A binder to this LysM peptidoglycan-binding domain-containing protein from Thiohalocapsa marina faces a chemically mixed surface. Aliphatic and aromatic side chains lie among charged groups and exposed backbone, so covering the nonpolar parts also means accommodating polar groups that would otherwise be solvated. The binder here is a nanobody. All structures and binding effects described are model predictions, not experimental observations.

Target sequence: MTDQVPDQGAAQRAAQDSAMIPVPVIYEVLADDTLSRISAKVYGDANAWRRIFEANRDLLDSPDDLSLGMKLVIP

Starting nanobody: QVQLQESGGGLEQPGGSLRLSCATSGVIISDYVTGWYRQAPGKQRELVATFGRGDITFYADFVEGRFTISRDNAKNTVYLQMNGLRPEDTAVYYCHALRLGYDDDDYEQYWGQGTQVTVSS

A model of the two together, with the target as the first chain:
């Protein structure tokens, strides 16, 4: 048995075949990024930026609160 | 059944090269934003590169021009050419495919099983 990904890998294939468990992904903010530009990079859709905003309310009070080097969770 | 299967990882020397492949089935890969992510021990999974709509590519800052993502639609396969490998590139590399639907709740996301890349120090 492999000791890998979800719950030590025991259900690895089943996890891939069913509704996917979210895996937290970190994006480091670059110069000239906006939430819309980040959304385009990771989702292919600039209009999906609100998903990122809502996942990072611990860091962001408004959609414009980005700083270079900030680490955002991508849902 | 959707499957993403990575291959091409291995052990390399600093400055070496590897080409990762992600064979996909169960989807038409050109309909998805595809990408490569990596996760080193004790770290969170981070973006390496994406291949999106209009064949637009993005790379993380740490790539520094060393890696190239590409897609072969006829083979339903995504690649990551990795040159100039460094010890800090050591990680499990995961293929990823994502498509958002018209509804905000429509969400297709698939991960491969990962392929290990190890660059000796």
């Amino acid at each position: 048995m492999t000791d890998q990904v979800p719950d030590q890998g025991a259900a690895q294939r089943a996890a891939q075949d069913s509704a996917m468990i979210p895996v937290p992904v970190i994006y480091e903010v670059l110069a000239d990024d906006t939430l819309s530009r980040i959304s385009a990079k990771v989702y292919g859709d600039a209009n999906a930026w609100r998903r990122i905003f809502e996942a990072n309310r611990d860091l962001l009070d408004s959609p414009d609160d980005l700083s270079l080097g900030m680490k955002l969770v991508i849902p | 059944q959707v499957q993403l299967q990575e291959s091409g990882g291995g052990l390399e020397q600093p400055g070496g090269s590897l080409r990762l492949s992600c064979a996909t089935s169960g989807v038409i890969i050109s309909d998805y934003v595809t990408g490569w992510y990596r996760q080193a021990p004790g770290k969170q999974r981070e973006l390496v590169a994406t291949f999106g709509r209009g064949d637009i590519t993005f790379y993380a800052d740490f790539v520094e021009g060393r890696f190239t993502i590409s897609r072969d639609n006829a083979k339903n396969t995504v690649y990551l050419q990795m040159n100039g490998l460094r010890p800090e590139d050591t990680a499990v590399y995961y293929c990823h495919a994502l498509r958002l639907g018209y509804d905000d709740d429509d969400y297709e996301q698939y991960w491969g099983q990962g392929t290990q890349v190890t660059v000796s120090s």

Residues are numbered sequentially along each chain, not by an antibody scheme. Initially, the binder's framework residues Y37, Q44, R45, L47 and W111 cover the target's V23 and strand residues V25 to Y27, while framework D61 meets target L30. The binder's CDR loops reach the target's helical residues K41, Y43 and R51.

The first step, L100D/Y107F in CDR3, is predicted to be damaging. Binder L100 originally rests against target Y43, and binder Y107 against target R51, but the variant has no reliable pose. A carboxylate may be a poor replacement for leucine beside an aromatic ring, although losing the tyrosine hydroxyl could also matter. The starting design remains the running best.

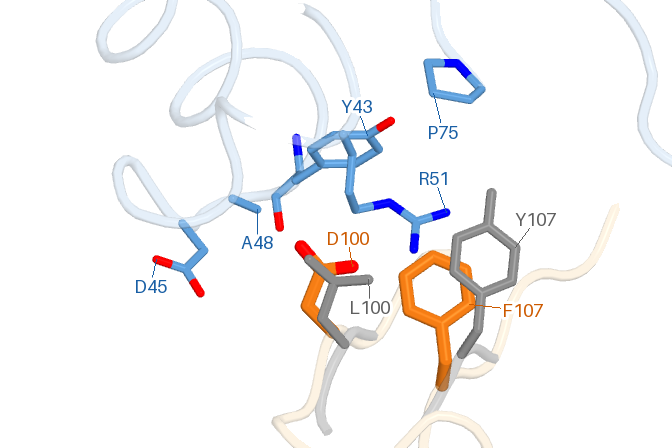
L100D/Y107F overlaid on the earlier pose near target Y43 and R51, with old side chains gray, new ones orange and target residues blue. Only one of the repeated predictions is pictured each time, with dashes for its possible hydrogen bonds; some don't hold up in repeat predictions, and the text doesn't count them.

With L100Q/D104G, the modelled interface deteriorates sharply. Glutamine puts a polar amide where leucine met target Y43, and glycine removes a carboxylate at the fringe of target R51. The variant cannot be placed with confidence, perhaps because of lost packing or a more flexible CDR3, and is discarded.

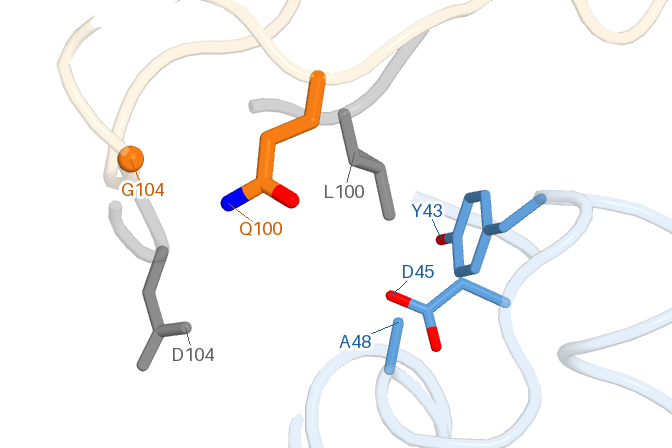
L100Q/D104G on the earlier pose, with target Y43, D45 and A48.

R53L/L98E makes the modelled interaction much weaker. In the running best, CDR2 residue R53 only grazes target G44, whereas CDR3 residue L98 lies against target Y43. Burying a glutamate there is plausibly costly, but no dependable pose is available to support this. Neither mutation is kept.

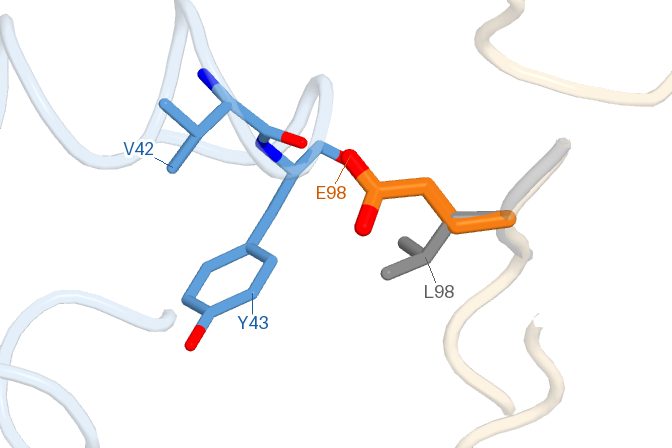
L98E on the earlier pose, beside target V42 and Y43.

The CDR2 pair R53Y/F58Q is predicted to be strongly damaging. It puts a ring near target G44 and removes the one that lay against target K41. The binding geometry becomes uncertain and the two effects cannot be separated, so the starting design stands.

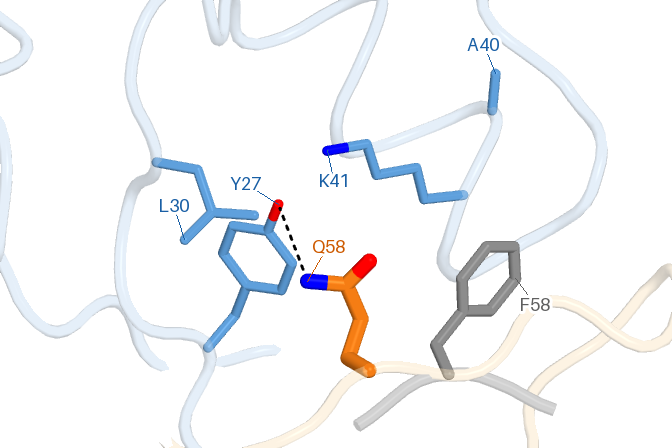
F58Q with target Y27, L30, A40 and K41.

With L98I/Y107D, the modelled interface improves. Isoleucine preserves the nonpolar contact with target Y43, while aspartate replaces the tyrosine's packing against target R51 with a salt bridge. The pose shifts, and R51 also gains packing from binder L100 and a salt bridge from binder D104. Charge complementarity around the arginine is a likely explanation, though the branched isoleucine may contribute. Both mutations enter the running best.

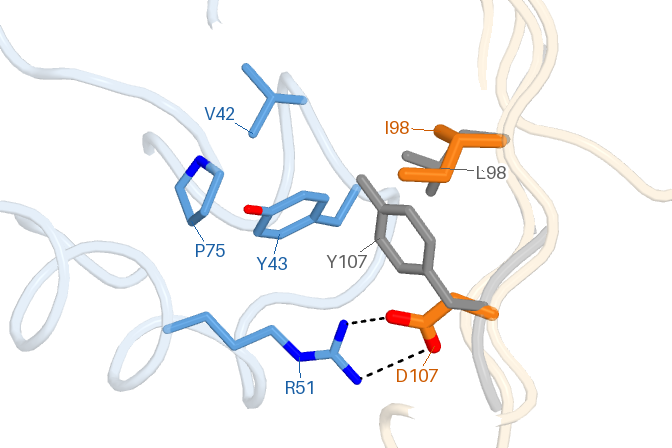
L98I/Y107D with target V42, Y43, R51 and P75.

The next step, V33I/R53W, leaves the modelled interaction far weaker and is not retained. Binder V33, in CDR1, contacts target Y43, and binder R53 lies at the edge of target G44. Both replacements are bulkier, and the lack of a reliable pose may reflect limited room against this part of the target.

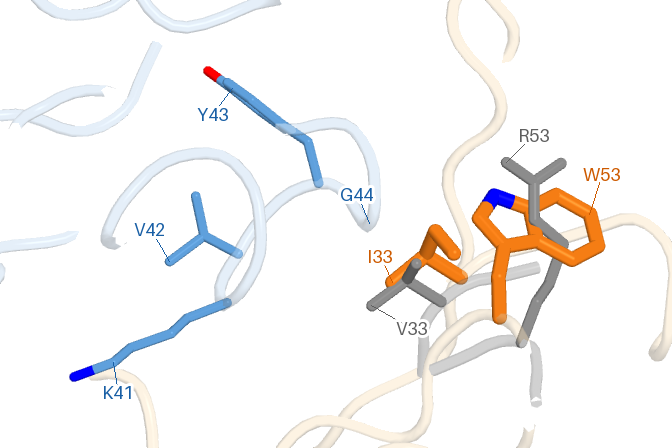
V33I/R53W beside target K41, V42, Y43 and G44.

F58N/Y102S is predicted to be advantageous. The smaller, polar asparagine still lies against target K41, and in the shifted pose binder R53 settles onto target G44. CDR3 position 102 has no consistent target contact before or after. A shorter side chain at 58 may let CDR2 seat more closely, but an indirect effect of the serine cannot be excluded. This variant becomes the running best.

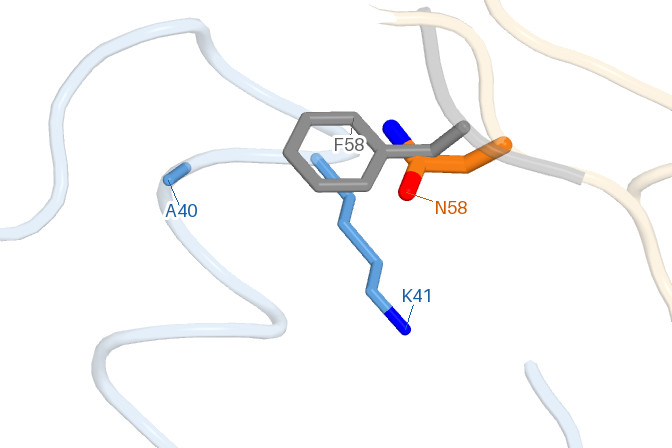
F58N beside target A40 and K41.

N58F/D107Y restores two starting residues, and the modelled interface deteriorates markedly. The rings pack against target K41 and R51, respectively, but the salt bridge from position 107 is gone. As the pose moves, target R51 also loses binder D104 and L100, and binder R53 no longer packs against target G44. Aromatic packing thus appears to be a poor substitute for the polar arrangement, which is retained.

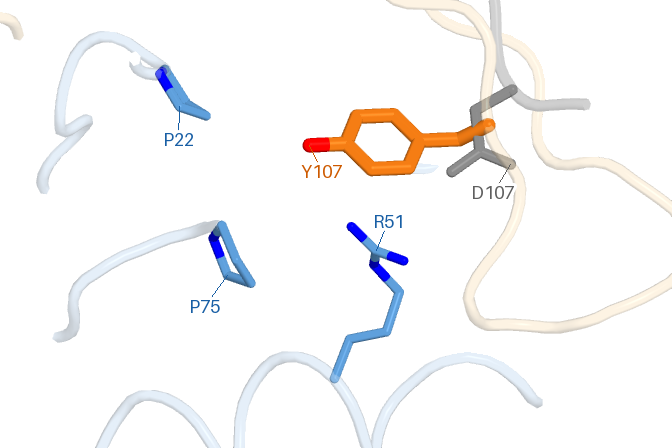
D107Y with target P22, R51 and P75.

The modelled interaction gets stronger with R53K/R99K. Both mutations conserve positive charge, and the pose adjusts. Binder K53 only brushes target G44, where arginine made fuller contact, and CDR3 position 99 has no persistent target partner in either form. The contacts do not explain the gain. Both lysines are carried into the running best.

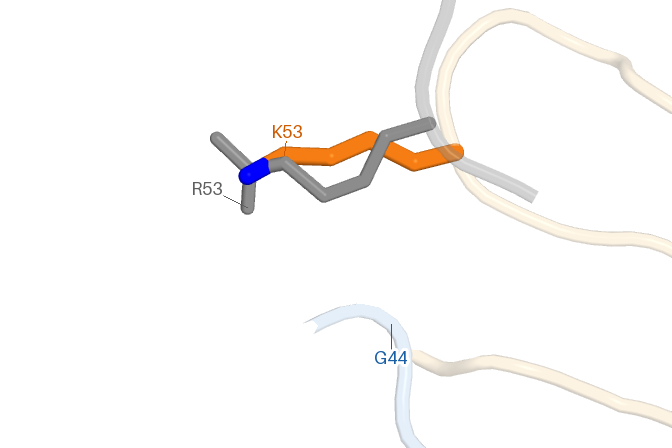
R53K beside target G44.

N58K/D104E is predicted to be severely damaging. Binder K58 still contacts target K41, and binder E104 keeps the salt bridge to target R51 while adding packing. Elsewhere, binder R45 loses its contact with target V25. Repulsion between the lysines, or strain from accommodating the longer acid, could be responsible. The running best is unchanged.

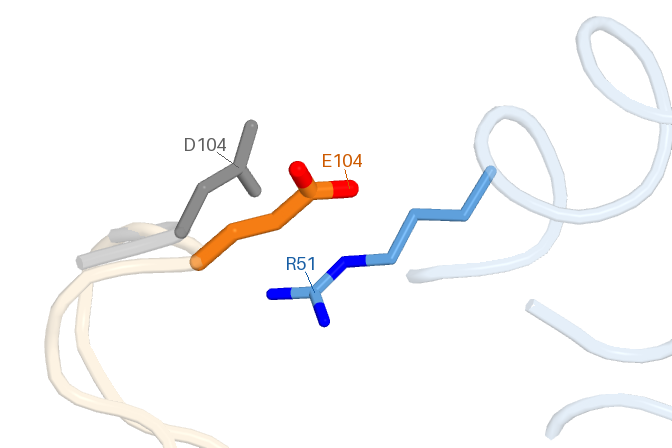
D104E beside target R51.

After Y59W/L100F, the modelled interaction is much weaker, and the pair is dropped. CDR2 residue Y59 makes only marginal contact with target L30, while binder L100 fits against both Y43 and R51 of the target. The larger replacements yield no trustworthy pose, suggesting that hydrophobicity alone is insufficient and that size matters at one or both positions.

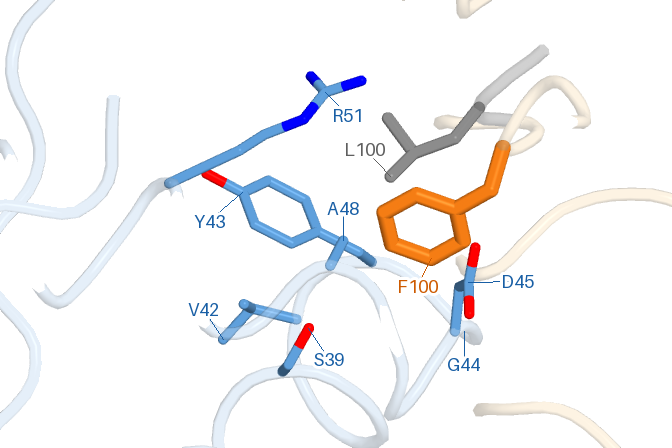
L100F on the earlier pose, among target residues including Y43, D45, A48 and R51.

The modelled interface deteriorates greatly with D103S/D107L. This step removes two acids from CDR3: D103, at the periphery of target R51, and D107, which pairs with it. Leucine cannot form that salt bridge, which may be why the variant finds no well-defined placement. Both aspartates stay in the running best.

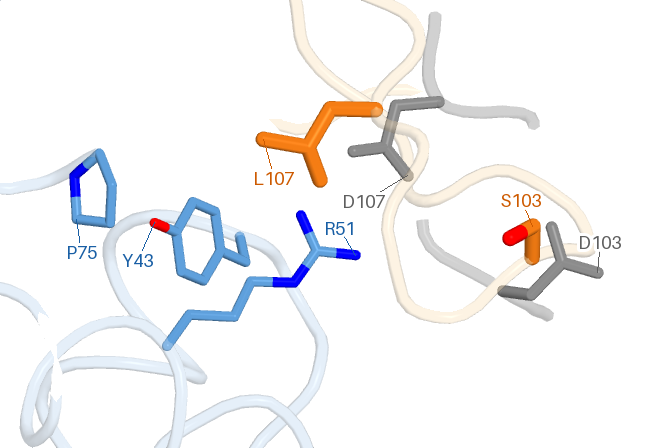
D103S/D107L on the earlier pose, with target Y43, R51 and P75.

T50D/D107Y is predicted to be highly damaging and is also set aside. CDR2 residue T50 hydrogen-bonds to the backbone of target K41, and a charged aspartate could not replace its hydroxyl as a donor. Tyrosine again removes the charge at 107 that faces target R51. With no reliable pose for the variant, either mutation remains a plausible cause.

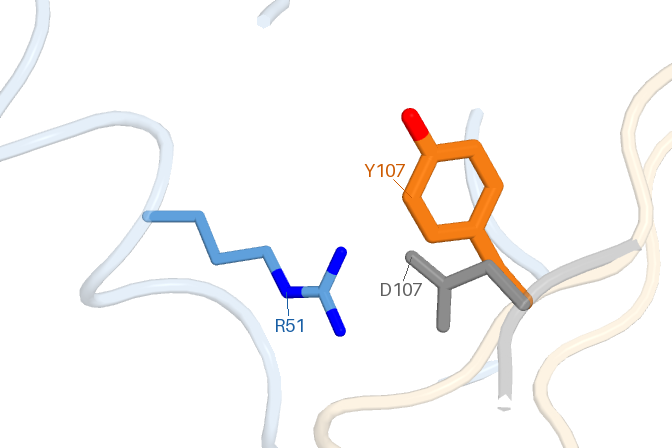
D107Y on the earlier pose, beside target R51.

With V33Y/L100M, the modelled interaction becomes far weaker. In the running best, binder V33 now only skims target K41 through G44, yet a tyrosine may need more space than that leaves. Flexible methionine may also fit target Y43 and R51 less well than leucine. The variant's pose is unresolved, and it is not carried forward.

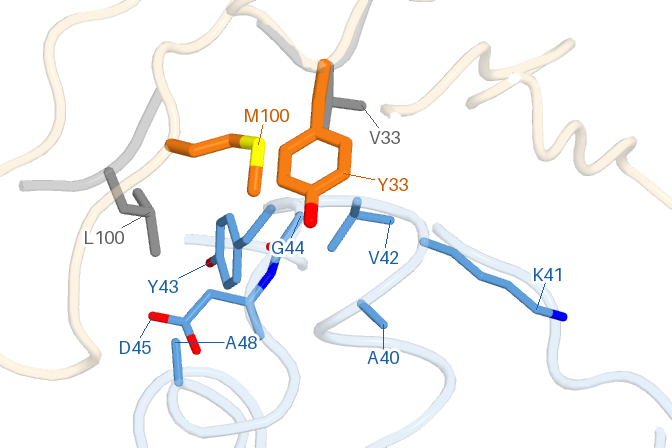
V33Y/L100M on the earlier pose, with target A40 through D45 and A48.

I98Y/D107W causes a large deterioration of the modelled interface. Bulky aromatics replace both the compact side chain against target Y43 and an acid paired with target R51. Crowding and lost charge pairing are reasonable inferences, although no confident geometry emerges. The running best holds.

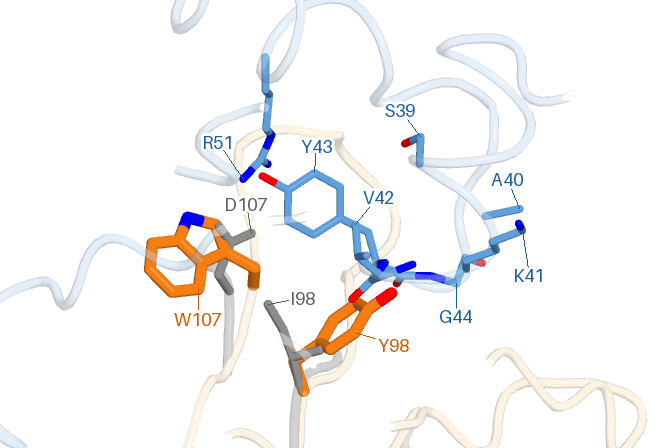
I98Y/D107W on the earlier pose, with target S39 through G44 and R51.

N58Q/D104E lengthens each side chain by one methylene and is predicted to be strongly damaging. Binder Q58 still meets target K41, and binder E104 packs against target R51 and keeps its salt bridge, although the pose shifts. These contacts do not account for the loss. Side-chain length may matter, but D104E appears only alongside a mutation at 58, so neither position can be singled out. The pair is not kept.

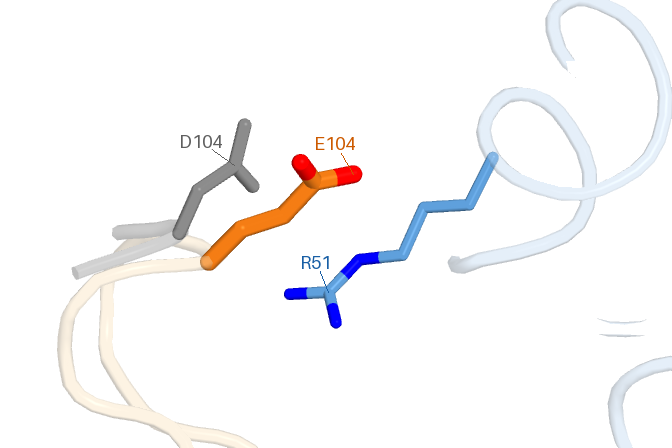
D104E beside target R51, with the earlier binder overlaid on the new pose.

The best design overall carries R53K/F58N/L98I/R99K/Y102S/Y107D. Its modelled interaction is much stronger than that of the starting nanobody, and its interface is predicted with confidence.

Final nanobody: QVQLQESGGGLEQPGGSLRLSCATSGVIISDYVTGWYRQAPGKQRELVATFGKGDITNYADFVEGRFTISRDNAKNTVYLQMNGLRPEDTAVYYCHAIKLGSDDDDDEQYWGQGTQVTVSS

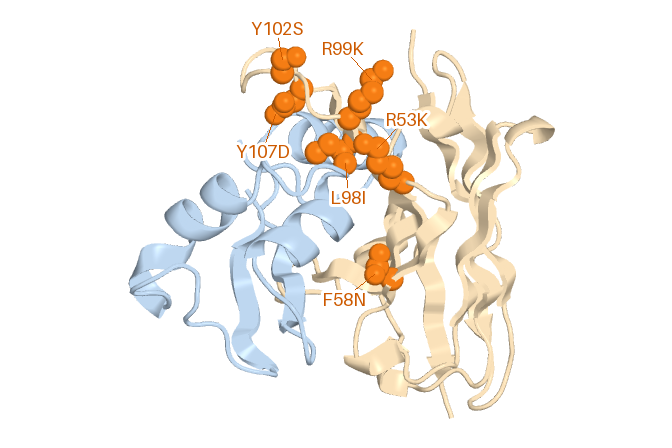
The final complex, with the target pale blue, the binder pale orange and side chains that differ from the start as orange spheres.

The predictions favor a binder that covers the target's strand with its framework and the helical residues with its CDRs. Binder Y37, R45 and W111 pack against target V25, binder Q44 against target I26, and binder L47 against target Y27. The backbones of binder R45 and L47 also hydrogen-bond to that of target I26. These framework positions are untested by mutation, as is binder D61, which contacts target L30 but lies near the like charge of target E28.

In the CDRs, the favored design presents aspartates at 104 and 107 to target R51, and medium-sized aliphatic side chains, I98 and L100, to target Y43. At target K41, it offers a hydrogen bond to the backbone from T50 and a short, neutral amide at 58. Because every step pairs two mutations, these preferences are inferred from combinations. The predictions argue against polar or charged residues at 98 and 100, added bulk around target Y43 and G44, and hydrophobic or aromatic replacements for D107. They also disfavor lengthening the side chains at 58 and 104 together, even when the functional groups are preserved.